The target is a DUF4258 domain-containing protein from Candidatus Gottesmanbacteria, possibly just one domain of it. The binder is an antibody Fv, numbered sequentially along each chain.

Target sequence: MMKIRYTKHAALEKLAILEQHNFVVTRRQIREIIFRPDHQEPGKHPFQFIASKQVDERHILRVVYRKDDDIIIVITFYPAEIGRYY

Starting design: VH: QVQLQQSGGGSVKPGGSLKLSCSASGFSLSKRPLSWVRQTPEKRLEWVASMSAQDLKYYPDTVKGRFTISRDTVKNIVYLQMSSLRSEDTAMYYCVRTRRLKFYWGQGTTVTVSS VL: DVLLTQTPLSLPVSLGEQASISCRSSQSLEDFDDEAELEWYLQKPGQSPKLLIYKVPPHASGVPDRFSGSGSGTDFTLKISRVEAEDLGIYYCFQTMYQDVTFGGGTKLEIK

A model of the two together, with the target as the first chain:
């Protein structure tokens, strides 16, 4: 069973910032993106992954995470316009 | 019990080459990240190479182009090929893995680069 | 990238004294549930680093109670209540929260 953890910095700061801009992100959405991405790529670090999924008509959400065995740590996430990265 | 058994160290002149080996037992090296870390004579720990679960290779600028990490999943061995060696590469070299966010170290092998 | 800064670099002590070693991180090493992923290792002469403390404060198996870890956020401390000869060596902090392979610079615990 995968255990999903969030860094304090990314979870507290990113969620609060996105809510201020009326872009609500839930843990359920982040879990869905990690496990059923539209696109996944390795990051610049050996443990890093980036998963992307469309979340509305104009945006994807990109989730940066680390995976070590059954532990996932969400490092950060950010919205982007469709087509910017893939 | 996870074990990492290292071999392949030694003394070499500047410009020379060495290939370090790290044999794993108690787990498969397939689809797992693996790293090499060195400890300088001043006892500083420096990361020198990693291989991701997807076999992508990562190096700091200090060794990029001179060191190559690789693995043989049939023999369950990870390698560090070192070339164009310099005196500042003199160190104890450790292979390292993580499991559930904990570090596991090989016993270390000494590399000495001197005239 | 996460930077770990250990202080002091050298810590001379007398046997039986208390010792205190600091590790400061450039980013919080805690998750949302306030669980930290910082470890302390001891390297004795001729040995590889050995785990002392994982997830401040839990001890690794067989570690004496005189070792204690504390701290939160970016600031972490390892304390030894009564230094014994077997405690001498180099102490390192390592973080395992982030994707970087990151080590503190080490603290040599040695006799005055």
């Amino acid at each position: 069973m995968m255990k999903i953890r969030y860094t304090k910095h990314a979870a507290l700061e990113k969620l609060a910032i996105l809510e201020q801009h009326n872009f609500v992100v839930t843990r359920r959405q982040i879990r869905e993106i990690i496990f059923r991405p539209d696109h996944q790529e390795p990051g610049k670090h050996p443990f890093q992954f980036i998963a992307s999924k469309q979340v509305d008509e104009r945006h994807i959400l990109r989730v940066v995470y680390r995976k070590d065995d059954d532990i996932i740590i969400v490092i950060t996430f950010y919205p982007a316009e469709i087509g910017r990265y893939y | 019990q996870v074990q990492l058994q290292q071999s392949g160290g030694g003394s070499v002149k500047p410009g020379g080459s060495l290939k370090l080996s790290c044999s794993a037992s108690g787990f498969s090296l397939s689809k797992r990240p693996l790293s090499w870390v060195r400890q300088t004579p001043e006892k500083r720990l420096e990361w020198v190479a990693s291989m991701s679960a997807q076999d992508l290779k990562y190096y700091p600028d200090t060794v990029k182009g001179r060191f190559t990490i690789s693995r043989d999943t049939v023999k369950n061995i990870v390698y560090l090929q070192m070339s164009s060696l310099r005196s500042e590469d003199t160190a104890m070299y450790y292979c390292v893995r993580t499991r559930r966010l904990k570090f596991y170290w090989g016993q270390g092998t000494t590399v000495t680069v001197s005239s | 990238d996460v930077l770990l800064t250990q202080t002091p670099l050298s810590l001379p002590v007398s046997l039986g004294e208390q010792a205190s070693i600091s590790c400061r991180s450039s980013q919080s090493l805690e998750d949302f549930d306030d669980e930290a992923e910082l470890e302390w290792y001891l390297q004795k002469p001729g040995q590889s680093p050995k785990l002392l403390i994982y997830k401040v404060p839990p001890h690794a198996s067989g570690v004496p109670d005189r070792f204690s870890g504390s701290g939160s956020g970016t600031d972490f401390t390892l304390k030894i209540s009564r230094v014994e000869a077997e405690d001498l060596g180099i102490y390192y902090c390592f973080q395992t929260m982030y994707q970087d392979v990151t080590f503190g610079g080490g603290t040599k615990l040695e006799i005055k």

The site includes a basic patch around R5 and K8, a stretch from P42 to F49 that presents the rings of H45, P46 and F47, and an acidic turn, D68 to D70, between strands carrying R66, I71 and I73. Binder residues are labelled heavy or light, and unlabelled residues are the target's. The complexes are modelled and the binding outcomes predicted from them, so neither has been measured.

## Candidate 1: heavy S50->D

In the model, the heavy S50->D variant looks like a far worse binder than the starting design. The serine, in CDR-H2, rests against P46, whereas the aspartate variant has no reliable placement on the target. Burying a carboxylate against a proline ring is plausibly costly, though there are no new contacts to check this against.

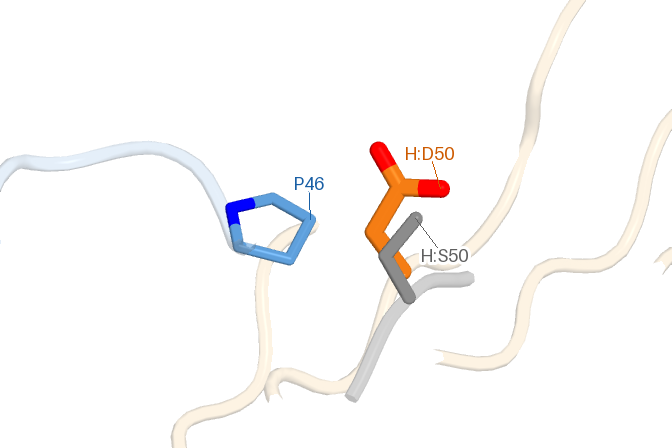
Heavy S50->D beside P46, with the old side chain gray, the new one orange and target residues blue. In every panel, a dashed line is a polar contact in that particular model; the text counts only contacts that most of the models share.

## Candidate 2: heavy P33->V

Heavy P33->V moves predicted binding upward. The CDR-H1 proline touches only F47, while valine reaches both P46 and F47, so its branched hydrocarbon seems to fit this nonpolar surface better. Elsewhere some packing is exchanged, and light E35 gains a salt bridge to K3 and a backbone hydrogen bond to R5. This becomes the working design.

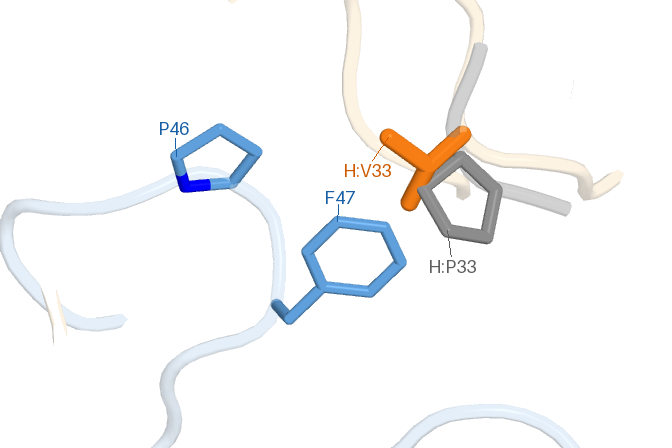
Heavy P33->V with the target's P46 and F47.

## Candidate 3: heavy L101->F

With heavy L101->F, the binder is predicted to grip the target far less well. The CDR-H3 leucine lies against F47, D68 and I71, and its backbone hydrogen-bonds to D68. Phenylalanine makes no lasting contact, and light E30 loses its bonds to K8. The loop, as it stands, apparently cannot seat the larger ring, and leucine stays.

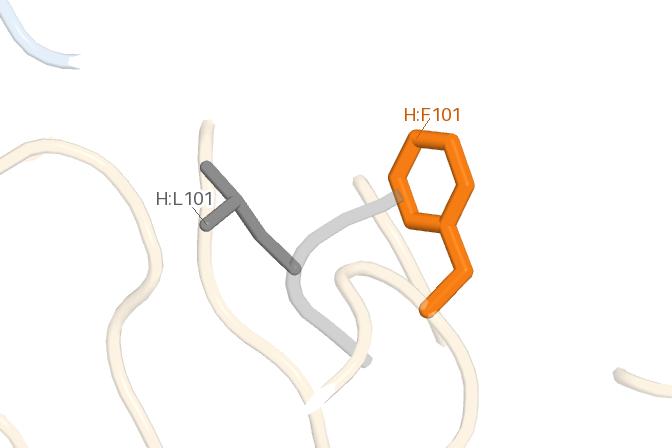
Heavy L101->F, with the old binder laid onto the new pose and no target residue near enough to draw.

## Candidate 4: heavy R100->N and light Y98->S

After heavy R100->N and light Y98->S, the binder is expected to bind much as before. In CDR-H3, asparagine trades the salt bridge with D70 for a hydrogen bond to that residue's backbone. In CDR-L3, serine gives up the tyrosine's packing against T7. Both positions keep their own backbone hydrogen bonds, which may explain the tolerance. Neither replacement is adopted here.

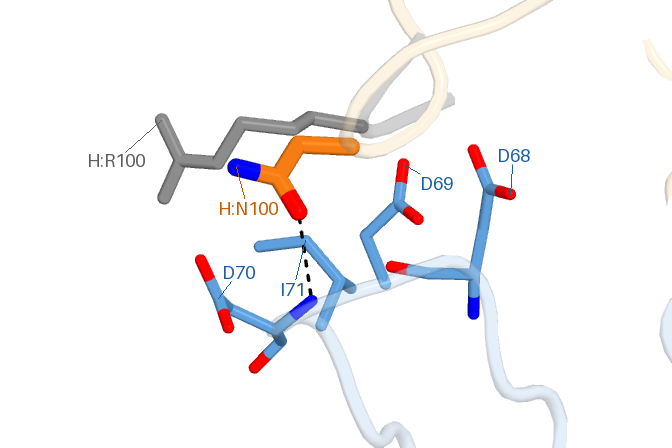
Heavy R100->N beside D68, D69, D70 and I71.

## Candidate 5: heavy T98->S and light D100->S

Heavy T98->S with light D100->S leaves predicted binding about where it is. The CDR-H3 serine keeps the threonine's contact with F47 and adds a hydrogen bond to D68. The CDR-L3 aspartate has no stable partner in the working design, and serine there only grazes H45. Little seems to be at stake in either replacement, and the working design is unchanged.

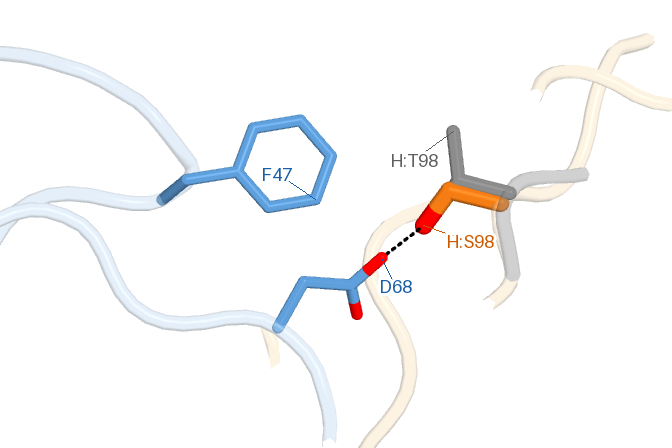
Heavy T98->S with F47 and D68.

## Candidate 6: heavy S52->D and heavy R99->N

If heavy S52->D and heavy R99->N go ahead, the working design remains by far the better predicted binder. The CDR-H2 serine sits against P46, while the CDR-H3 arginine merely brushes D68 and D69. The variant cannot be positioned with confidence. Another carboxylate near P46 is one suspect and lost positive charge near the acidic turn is another, but the pair cannot separate them.

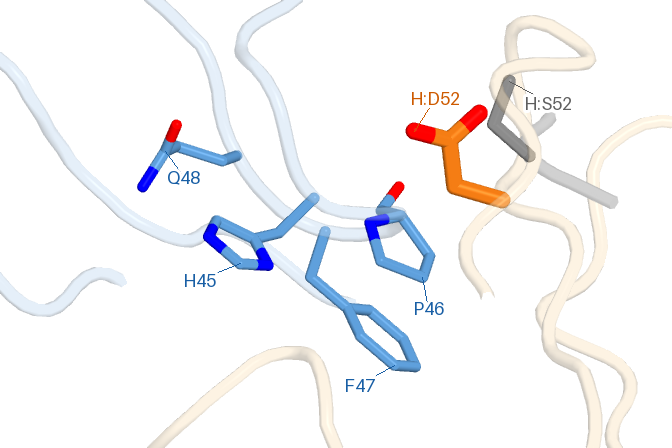
Heavy S52->D, with the variant laid onto the earlier pose near H45, P46, F47 and Q48.

## Candidate 7: heavy R100->N

The heavy R100->N variant looks, by prediction, neither better nor worse than the working design. The D70 salt bridge and the packing against D69 go, but the backbone hydrogen bonds to D68 and D69 and the contact with I71 survive. Asparagine's new hydrogen bond to the D70 backbone may make up the difference. The charge appears dispensable, though with no gain the arginine stays.

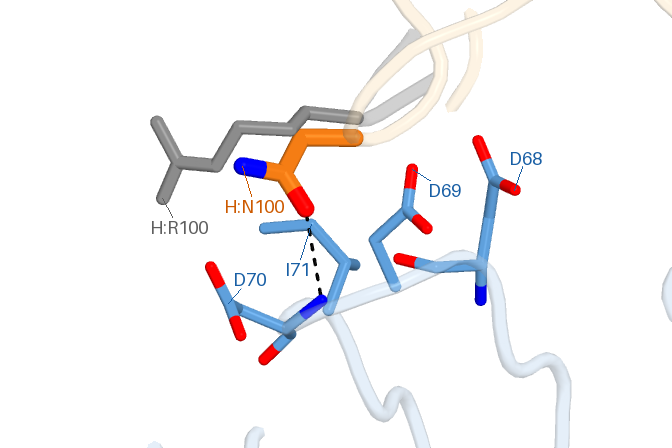
Heavy R100->N alone, with D68 through I71.

## Candidate 8: heavy R99->S and heavy R100->G

Heavy R99->S with heavy R100->G sends predicted binding sharply downward. Both arginines face the acidic turn, the first loosely and the second through backbone bonds, packing and a salt bridge. Without them, no convincing complex emerges. Since asparagine is tolerated at heavy 100, losing that one charge is an unlikely explanation. Removing both charges, or loosening the loop with glycine, is more plausible.

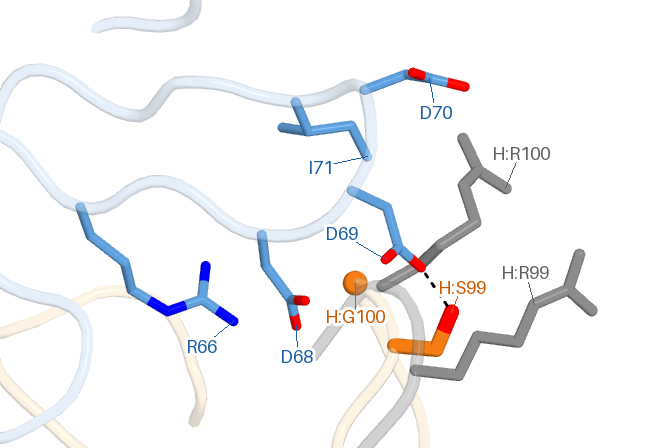
Heavy R99->S and heavy R100->G with R66 and D68 through I71.

## Candidate 9: heavy S52->R and heavy Y58->A

With heavy S52->R and heavy Y58->A, the modelled grip is far weaker. The CDR-H2 tyrosine lies along K44, H45 and P46 and hydrogen-bonds to the G43 backbone, while alanine retains only P46. Arginine exchanges the serine's P46 contact for hydrogen bonds to the backbones of G43, H45 and Q48. Heavy V33 also comes off P46, and heavy Q54 off F49, so the new polar bonds apparently fail to repay the lost packing.

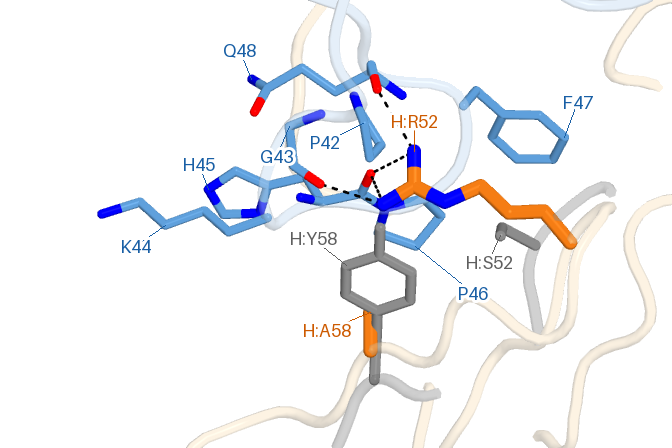
Heavy S52->R and heavy Y58->A along P42 through Q48.

## Candidate 10: light D33->N

After light D33->N, computed binding is about the same. This CDR-L1 aspartate forms a salt bridge with R27, and the neutral amide finds no regular partner. That bridge seems to contribute little, as often happens when water competes for both charges. The working design keeps aspartate.

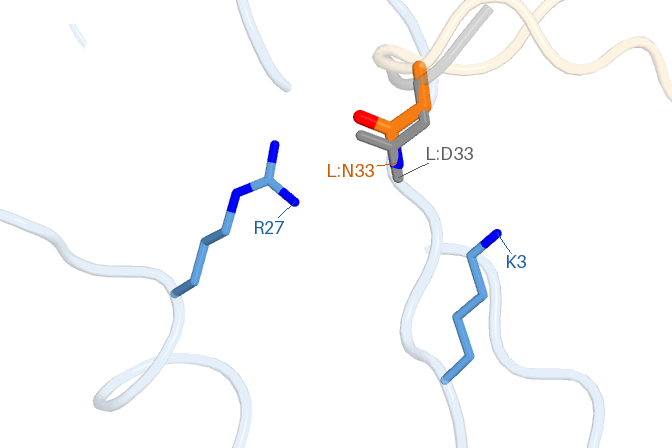
Light D33->N with K3 and R27.

## Candidate 11: heavy Y58->K

Heavy Y58->K is worth a look, because on its own it greatly impairs predicted binding. Lysine hydrogen-bonds to H45, but loses the bond to the G43 backbone and the packing from K44 to P46. A flexible, charged chain presumably cannot stand in for a flat ring that covers the loop and holds a hydroxyl in place.

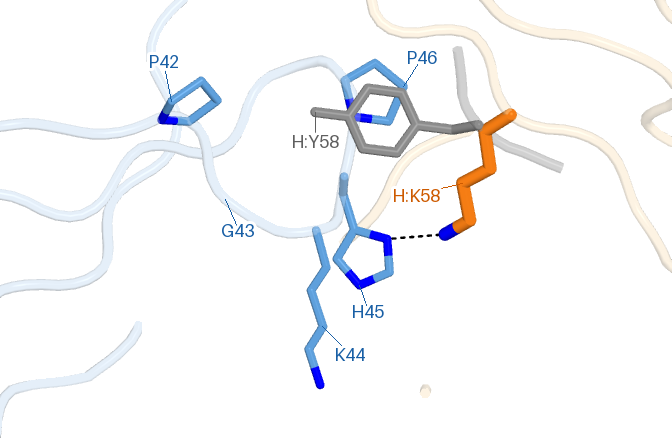
Heavy Y58->K beside P42 through P46.

## Candidate 12: heavy Y58->R and light E37->Y

If heavy Y58->R and light E37->Y are made, the working design is expected to remain much the stronger binder. Arginine contacts K44 and H45 and bonds to the K44 backbone, but misses G43 and P46. In CDR-L1, the new tyrosine meets I73 at the expense of the glutamate's salt bridge to R5, which light D33 picks up. Losing the heavy-chain ring could suffice to explain the drop, so the light replacement's share is unknown.

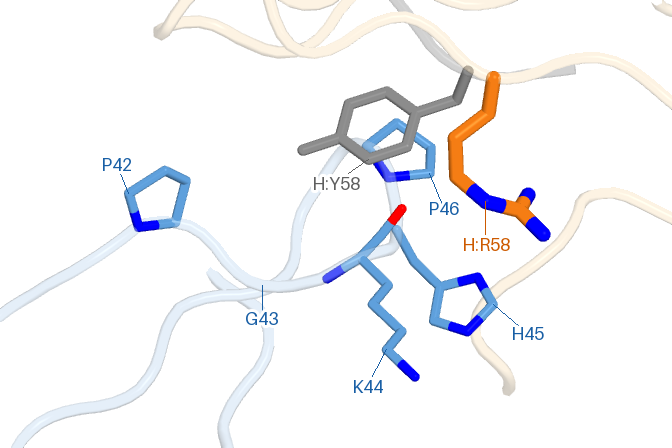
Heavy Y58->R with P42 through P46.

## Candidate 13: light D34->S and light Y98->N

The variant with light D34->S and light Y98->N looks like a match for the working design in predicted binding. Serine loses the salt bridge to K8 and only skims that residue. Asparagine hardly reaches T7, and the position's backbone hydrogen bond to R66 disappears. These contacts appear expendable, although new packing of light D100 against H45 may compensate. Neither replacement is carried forward.

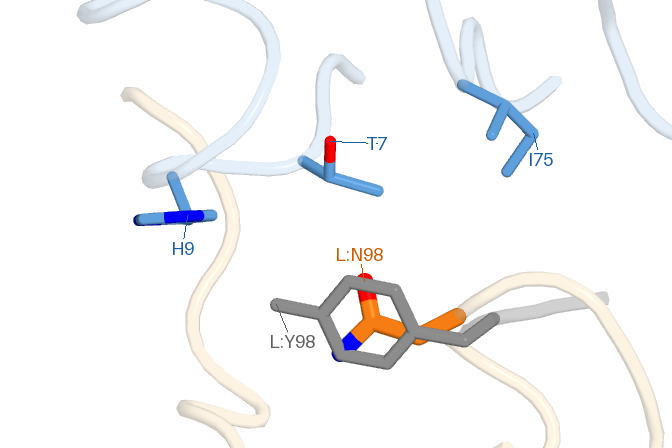
Light Y98->N with T7, H9 and I75.

## Candidate 14: light D31->T and light D33->R

For light D31->T with light D33->R, the predicted direction of binding is downward. Threonine still touches R5 but cannot form the salt bridge, and arginine gives up the bridge to R27 without finding a partner. Light E35 also loses its bonds to K3 and R5. Making CDR-L1 less acidic probably suits this basic surface poorly, though neither replacement can be blamed alone.

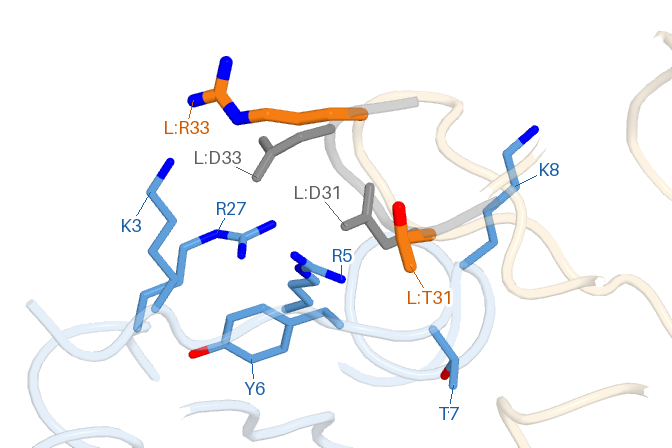
Light D31->T and light D33->R near K3, R5 through K8, and R27.

## Candidate 15: heavy R100->N and heavy L101->F

With heavy R100->N and heavy L101->F, the binder is predicted to grip the target better. Phenylalanine keeps the leucine's contacts with F47, D68 and I71, including the backbone hydrogen bond, and extends to R66, K67 and I73. Asparagine again swaps the D70 salt bridge for a bond to its backbone, and heavy R99 gains a salt bridge with D69.

Separately, the asparagine is neutral and the phenylalanine strongly unfavorable, so the gain belongs to the combination. Perhaps the smaller neighbor lets the loop settle with the ring against the target. Both replacements enter the working design.

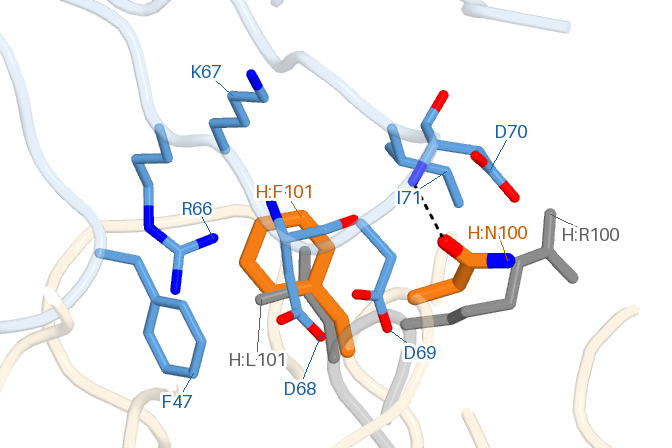
Heavy R100->N and heavy L101->F with F47 and R66 through I71.

## Candidate 16: heavy S52->F and light Q99->S

After heavy S52->F and light Q99->S, the binder is expected to bind far more loosely than the new working design. Phenylalanine adds H45 to the serine's P46 contact, and the CDR-L3 serine keeps H45 while bonding to Q48. However, heavy V33 loses P46, heavy Q54 loses F49, and heavy Y58 loses its bond to G43. Bulk at heavy 52 may push these neighbors off the target, though its effect is not isolated. The pair is dropped.

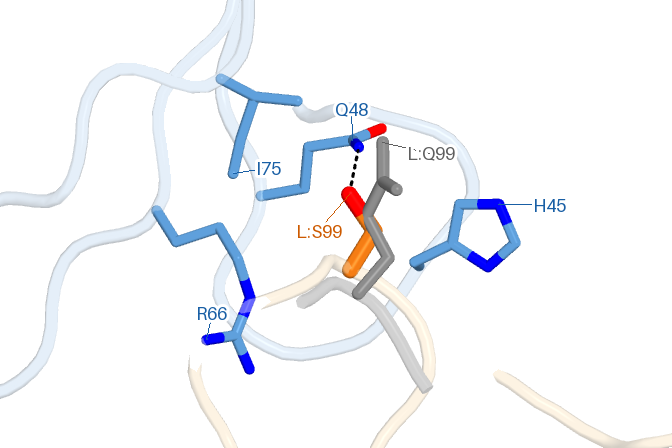
Light Q99->S with H45, Q48, R66 and I75.

## The final design and what the target wants

The best design is candidate 15, carrying heavy P33->V, heavy R100->N and heavy L101->F. It is predicted to bind far better than the start, with a confidently modelled interface.

Final design: VH: QVQLQQSGGGSVKPGGSLKLSCSASGFSLSKRVLSWVRQTPEKRLEWVASMSAQDLKYYPDTVKGRFTISRDTVKNIVYLQMSSLRSEDTAMYYCVRTRNFKFYWGQGTTVTVSS VL: DVLLTQTPLSLPVSLGEQASISCRSSQSLEDFDDEAELEWYLQKPGQSPKLLIYKVPPHASGVPDRFSGSGSGTDFTLKISRVEAEDLGIYYCFQTMYQDVTFGGGTKLEIK

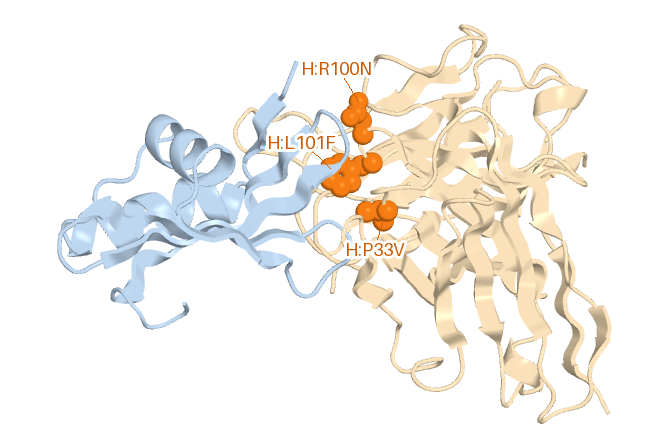
The final complex, with the target pale blue, the binder pale orange and side chains that differ from the start as orange spheres.

Around P46 and F47, the predictions favor close packing, with valine at heavy 33, tyrosine at heavy 58 and small serines at heavy 50 and 52. At the acidic turn they favor CDR-H3 backbone hydrogen bonds and phenylalanine at heavy 101 paired with asparagine at heavy 100, with heavy R99 retained opposite D69. Against the basic patch they favor an acidic CDR-L1, where light D31, E35 and E37 meet R5 and K3, although the charge at light 33 or 34 and the ring at light 98 appear optional.

They disfavor aspartate at heavy 50, losing the ring at heavy 58, and phenylalanine at heavy 101 while heavy R100 remains. From paired replacements only, they also caution against charge or bulk at heavy 52, removing the arginines at heavy 99 and 100 together, and turning the CDR-L1 acids toward positive charge.